# Minibinder variants against cytochrome c

The target was cytochrome c from Cytophagales.

Target sequence: MKNFKPTLLILVIFLTSCGTSPKKTADEKPVDRRTEIRLTQYMVQGKVLYQTYCSNCHQADGTGLGKLYPPLAGSDYLMADLKEVACLIKNGKTGEIMVNGVSYNQMMPANTHLTPIEIAEIVTYISNSWGNEAGISATRDVTQWLKNCDQAEN

Starting binder: NKEIIKILKIIIEILSYQQERLEQRLEEEQEKGGNTKKQKQLEKELQIVMKIRGILQMIKMALA

Predicted starting complex, target first:
Amino acid sequence: MKNFKPTLLILVIFLTSCGTSPKKTADEKPVDRRTEIRLTQYMVQGKVLYQTYCSNCHQADGTGLGKLYPPLAGSDYLMADLKEVACLIKNGKTGEIMVNGVSYNQMMPANTHLTPIEIAEIVTYISNSWGNEAGISATRDVTQWLKNCDQAEN
Amino acid sequence: NKEIIKILKIIIEILSYQQERLEQRLEEEQEKGGNTKKQKQLEKELQIVMKIRGILQMIKMALA
Repeated sequence: MKNFKPTLLILVIFLTSCGTSPKKTADEKPVDRRTEIRLTQYMVQGKVLYQTYCSNCHQADGTGLGKLYPPLAGSDYLMADLKEVACLIKNGKTGEIMVNGVSYNQMMPANTHLTPIEIAEIVTYISNSWGNEAGISATRDVTQWLKNCDQAEN
Repeated sequence: NKEIIKILKIIIEILSYQQERLEQRLEEEQEKGGNTKKQKQLEKELQIVMKIRGILQMIKMALA
């Protein structure tokens, strides 16, 4: 009779431990793991910002609209120079550009209210969506790019 | 809705500043060798700030 209580206690412990195994991915990896977490977070935030500020013209799937708004999906212009893209998001763009061999001459309005982190998140989203792959555009890098939009390296 | 959007813009700006600071501090901790309790705390705080900021952006978009 007295030995039954320890058995019941063990059963209770098993029941409580079974339901609390959250399946965290291994987060003990040093730099690469943390970079992947930040990339994922930028992709989520960048999607919201893209839907807010960009998708009316470039469309939700990044395909643009005819000859009026260029595609971002598979865009050679986008992937060639992310600094230039960050700058044109902030400051706007006028004049003719070539995207995948097609000429576009529609004005893109400025977004001067966007902060460097918001622009970094948008650039990360569009450069890693729809088959594009560039990795994270870190806010520290984008902040420096935006200070030098008139200059490539100087 | 205009007043609510103005308030959301201010809060989002504050959260964007906090996110930038947390990212900078996290990079500094990673350069010190990484994998510290301070680094894990900064990661948690960053995730919270980013999630809240994302929700507020979605609300602002719905009101615009």

All structures and binding outcomes described here came from computation, and none was measured.

## 1. Positions 20, 27, 50 and 61

The variant combining E20M, E27D, M50F and M61H far outperformed the start in silico and was carried forward. The starting binder could not be placed reliably on the target. Now Met20, on the binder's first helix, lay against the target's Pro116, Ile117 and Thr139, while Asp27 formed a salt bridge with target Arg38. On the second helix, Phe50 rested on target Gln41 and Val44, and His61 hydrogen-bonded to target Thr52. Methionine plausibly suited its largely nonpolar patch better than glutamate, but no single replacement could be credited.

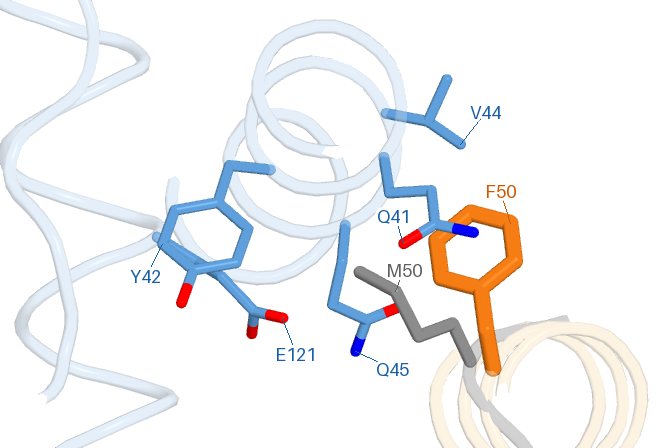
M50F near Gln41, Val44 and Gln45, with the old side chain gray, the new one orange and these target residues blue. Here and below, any dashes link polar atoms that lie close in one sampled model; the text counts only contacts that most of the models share.

## 2. Positions 10, 47 and 50

Together, I10E, Q47F and F50H were computed to be unfavorable and were dropped. Binder Gln47 had hydrogen-bonded to target Gln41, which phenylalanine only grazed, a likely cost of removing the amide. His50 kept the same target neighbors as Phe50, and position 10 made no lasting contact in either form.

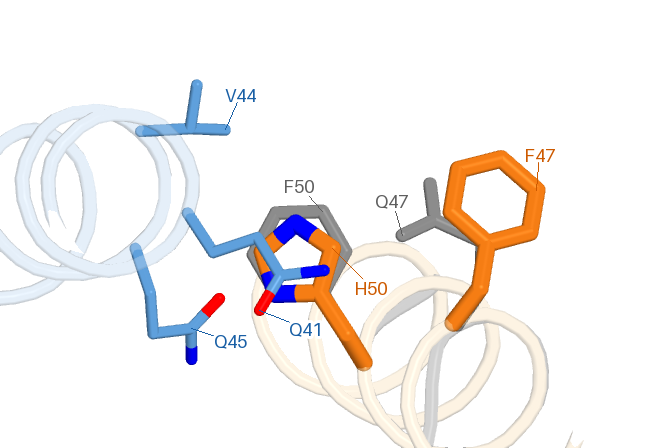
F50H and Q47F beside target Gln41, Val44 and Gln45.

## 3. Positions 28 and 54

With E28N and G54V, the variant outperformed the best design so far in silico, and both were kept. Binder Gly54 had scarcely reached target Gln45, whereas valine nestled against Val44 and Gln45, with a backbone hydrogen bond to the latter. Binder Ser16 also gained a hydrogen bond to target Thr115. Position 28 stayed off the interface, so filling the space beside glycine was the likelier cause, though it was not tested alone.

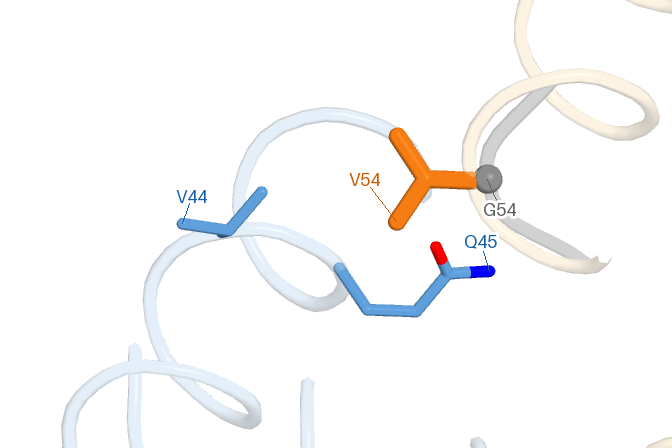
G54V beside target Val44 and Gln45.

## 4. Positions 38 and 40

K38I and K40R were computed to be neutral and were not adopted. Neither position on the binder's second helix engaged the target consistently, before or after.

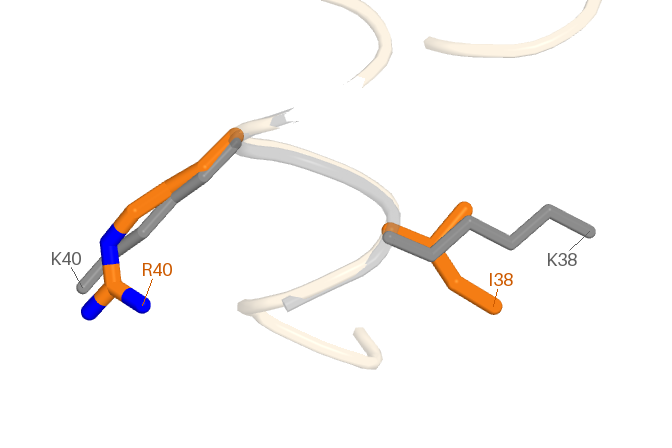
K38I and K40R, with no target residue near enough to draw.

## 5. Positions 50 and 61

Pairing F50H with H61L made little difference in silico, and neither was kept. Binder His50 still met target Gln41 and Val44, suggesting that either ring could serve. Leu61 traded the hydrogen bond to target Thr52 for packing against Gln51 and Thr52. The binder's Ser16 lost its bond to target Thr115, and its Tyr17 lost contact with Pro116.

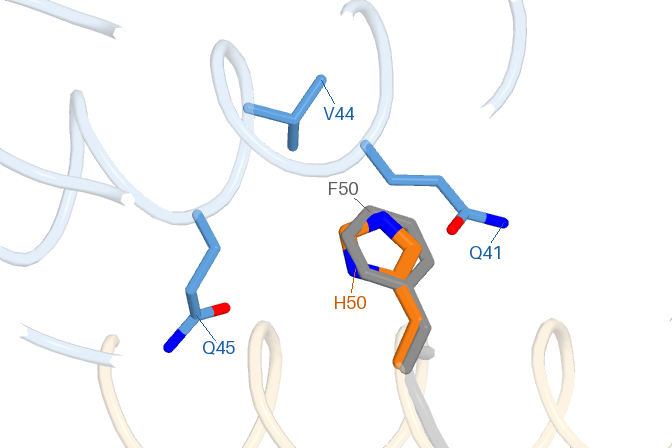
F50H next to target Gln41, Val44 and Gln45.

## 6. Positions 13 and 39

The E13R and Q39E variant roughly matched the best design so far in silico and was set aside. Both binder positions had only brushed the target. Arg13 now hydrogen-bonded to the backbone of target His113 and leaned on Thr115, while Glu39 formed a salt bridge with target Arg34. Loss of binder Ser16's hydrogen bond may have offset these gains.

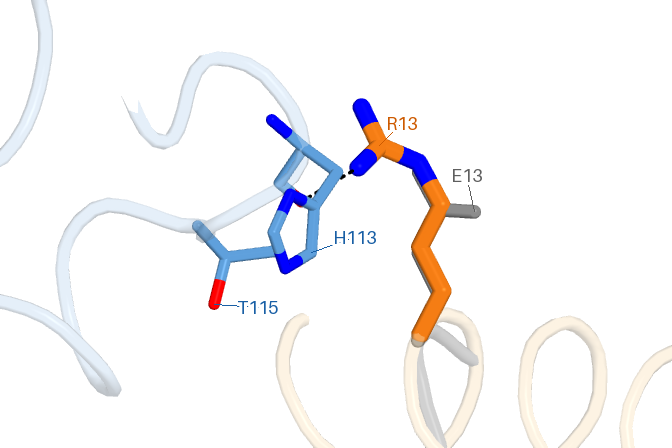
E13R with target His113 and Thr115.

## 7. Positions 26 and 27

L26M with D27M had no clear computed effect and was not retained. Binder Met26 reached target Arg34, and Met27 lay against Arg140, giving up aspartate's salt bridges to Arg38 and Arg140. Hydrogen bonds from binder Ser16, Gln47 and Val54 also disappeared, but binder Glu43 paired with target Arg38, perhaps compensating.

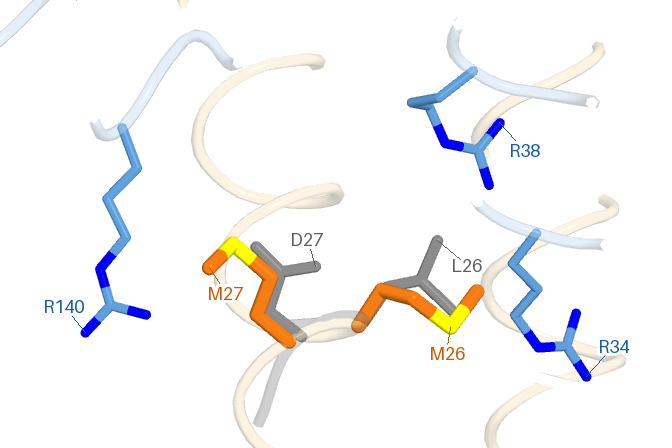
D27M and L26M among target Arg34, Arg38 and Arg140.

## 8. Positions 16, 23, 27 and 30

The variant carrying S16V, E23R, D27S and Q30E underperformed severely in silico and was discarded. It had no reliable bound arrangement. Previously, binder Glu23 had lain against target Arg38 and hydrogen-bonded to Tyr42, and binder Asp27 had paired with Arg38 and Arg140. Removing both acids and adding a positive charge near these arginines was a plausible cause. However, the contacts of binder Ser16 with target Thr115 and binder Gln30 with target Val31 were also at stake.

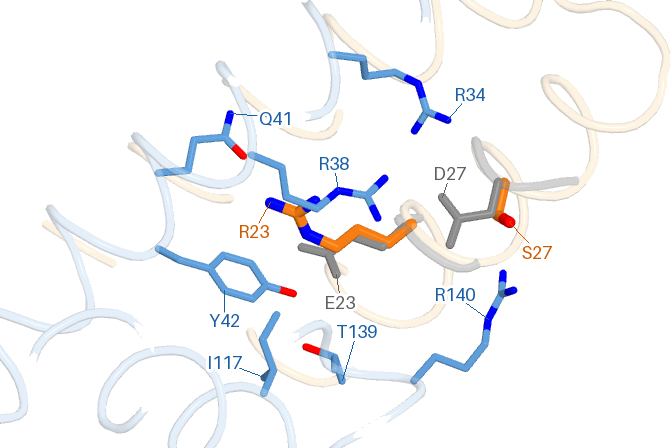
E23R and D27S, overlaid on the earlier design's pose, near target Arg38, Tyr42 and Arg140.

## 9. Positions 39, 40 and 46

Q39M, K40R and L46I were computed to be favorable, and this variant became the best design so far. Binder Met39 settled against target Arg34, which glutamine had only skimmed, and binder Leu26 and Gln30 gained packing and a hydrogen bond, respectively, with that same arginine. Binder Arg40 made no stable contact, and Ile46 remained marginal at target Gln41. A closer fit around Arg34, whose long side chain offers nonpolar surface, may explain the joint gain.

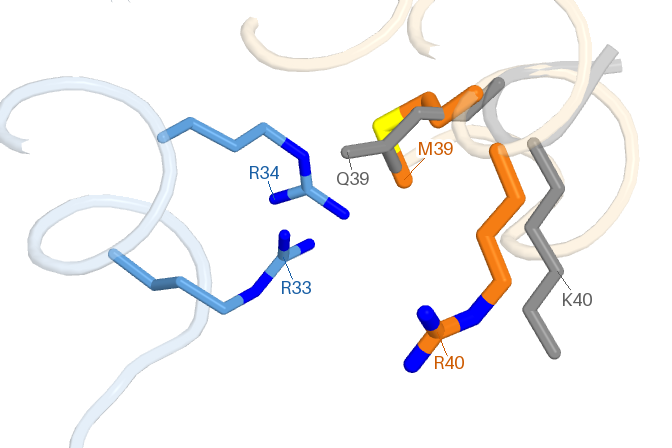
Q39M and K40R near target Arg33 and Arg34.

## 10. Positions 16 and 18

Introducing S16N and Q18R left computed performance about level, so neither was adopted. Binder Asn16 kept serine's hydrogen bond to target Thr115 and added one to Glu118, while position 18 stayed out of contact. Losses elsewhere, including the bond from binder Gln30 to target Arg34, may have cancelled any benefit.

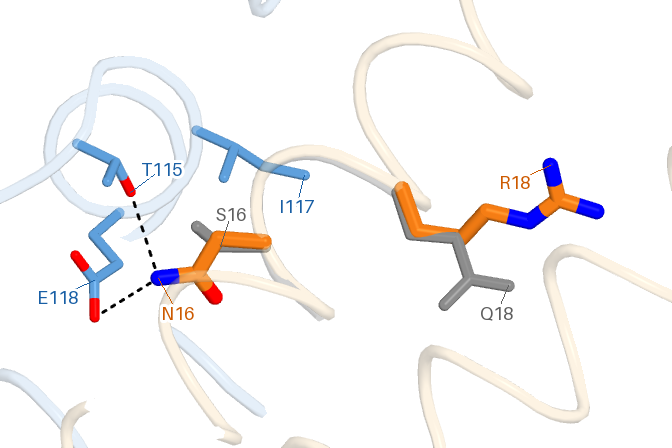
S16N and Q18R with target Thr115, Ile117 and Glu118.

## 11. Positions 23, 26, 31 and 53

E23K, L26A, E31R and R53I were computed to be strongly unfavorable and were rejected. The binder no longer had a dependable placement. Its Glu23 had contacted target Arg38 and Tyr42, and its Leu26 had touched Arg34. Salt bridges had joined binder Glu31 to target Arg140 and binder Arg53 to target Glu121. Reversing two charges and removing another probably spoiled the electrostatic match.

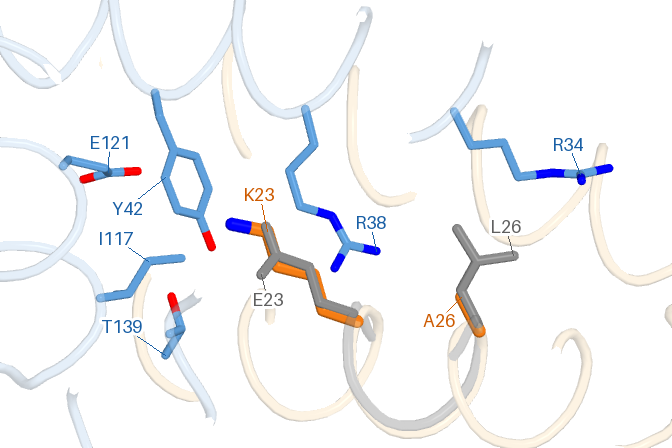
E23K and L26A, superimposed on the earlier design's pose, near target Arg34, Arg38 and Tyr42.

## 12. Positions 23, 40, 47 and 61

A variant with E23K, R40M, Q47E and H61I greatly underperformed in silico and was also dropped. Again, no trustworthy pose emerged. Every variant with a positive residue at binder position 23 shared this fate, suggesting repulsion from target Arg38. That replacement was never isolated, however, and here the binder's hydrogen-bond partners for target Gln41 and Thr52, Gln47 and His61, changed too.

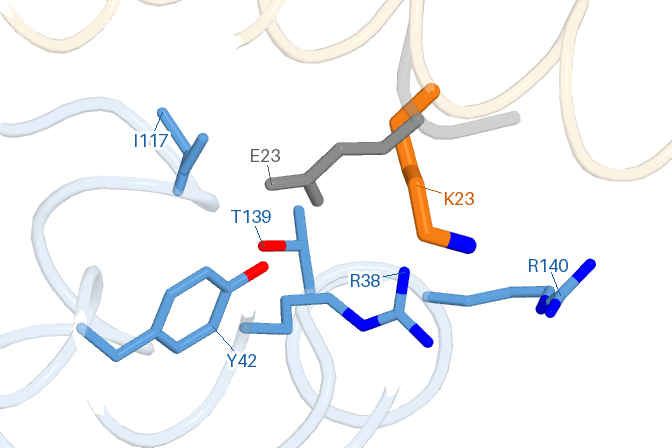
E23K near target Arg38, Tyr42 and Arg140.

## 13. Positions 16 and 58

S16N plus M58T was computed to be neutral and was not carried forward. Binder Asn16 again bonded to target Thr115 and Glu118, but the shorter Thr58 hardly reached target Val48, where methionine had rested. Binder Tyr17, Gln30 and Val54 also lost interactions, so gains and losses may have balanced.

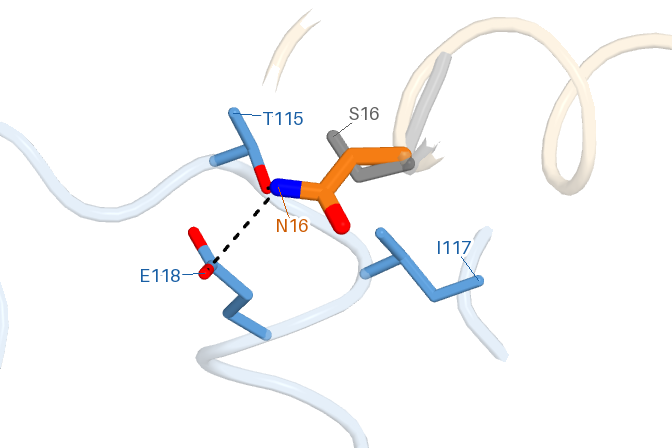
S16N beside target Thr115, Ile117 and Glu118, with the old binder overlaid on the new pose.

## 14. Positions 57 and 60

In silico, Q57M with K60V performed on a par with the best design so far, which stayed in place. Hydrogen bonds from binder Gln57 to target Thr52 and binder Lys60 to target Tyr53 vanished. Met57 instead spread across target Val48, Leu49, Thr52 and Tyr53, so nonpolar contact apparently made up for them.

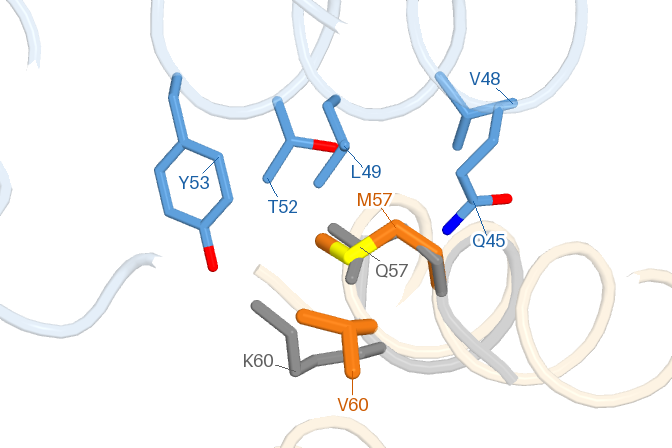
Q57M and K60V near target Val48, Leu49, Thr52 and Tyr53.

## 15. Positions 16 and 27

S16D and D27S produced no appreciable computed change and were left out. Binder Asp16 kept the bond to target Thr115 but approached the like-charged Glu118. Ser27 hydrogen-bonded to target Arg140, and binder Glu43 took over the salt bridge to Arg38. D27S alone therefore seemed unlikely to explain variant 8.

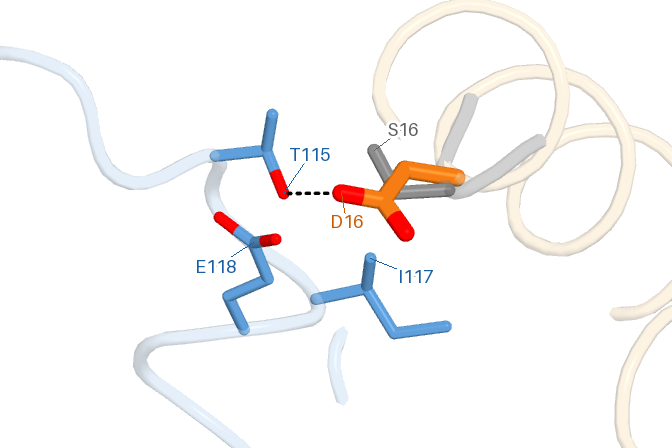
S16D next to target Thr115, Ile117 and Glu118.

## 16. Positions 50 and 54

F50Y and V54L came out about even in silico and were not kept. Binder Tyr50 still covered target Gln41 and Val44, and Leu54 preserved valine's contacts with Val44 and Gln45. The extra bulk seemed tolerated but found no new partners.

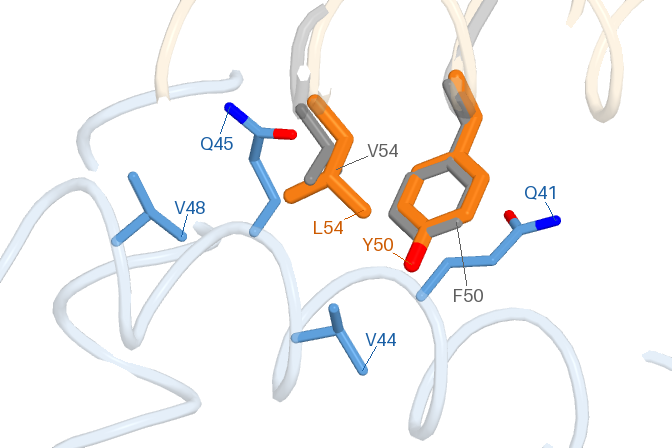
V54L and F50Y beside target Gln41, Val44, Gln45 and Val48.

## The overall best design

Variant 9 was the best overall and far outperformed the start in silico, with a confidently predicted interface. It carried E20M, E27D, E28N, Q39M, K40R, L46I, M50F, G54V and M61H.

Final binder: NKEIIKILKIIIEILSYQQMRLEQRLDNEQEKGGNTKKMRQLEKEIQIVFKIRVILQMIKHALA

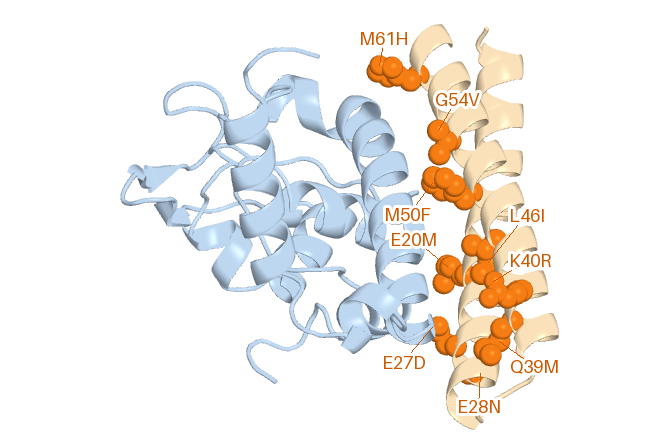
The whole final complex, with the target pale blue, the binder pale orange and side chains differing from the start as orange spheres.

## What the predictions favored

The predictions favored nonpolar binder side chains at three sites: Met20 against target Pro116 and Ile117, a ring at 50 with valine or leucine at 54 over target Val44, and Leu26 and Met39 around target Arg34. They also favored complementary charges, with binder Glu23, Asp27, Glu31 and Glu43 facing the target's arginines and binder Arg53 facing Glu121. Binder Gln47 supplied a hydrogen bond to target Gln41 that appeared worth keeping.

Binder positions 16, 27, 57, 58, 60 and 61 accepted some alternatives without predicted gain. As inferred from combined replacements, the choices to avoid were glycine at 54, phenylalanine at 47 and, above all, positive charge facing the target's arginines, especially at binder position 23.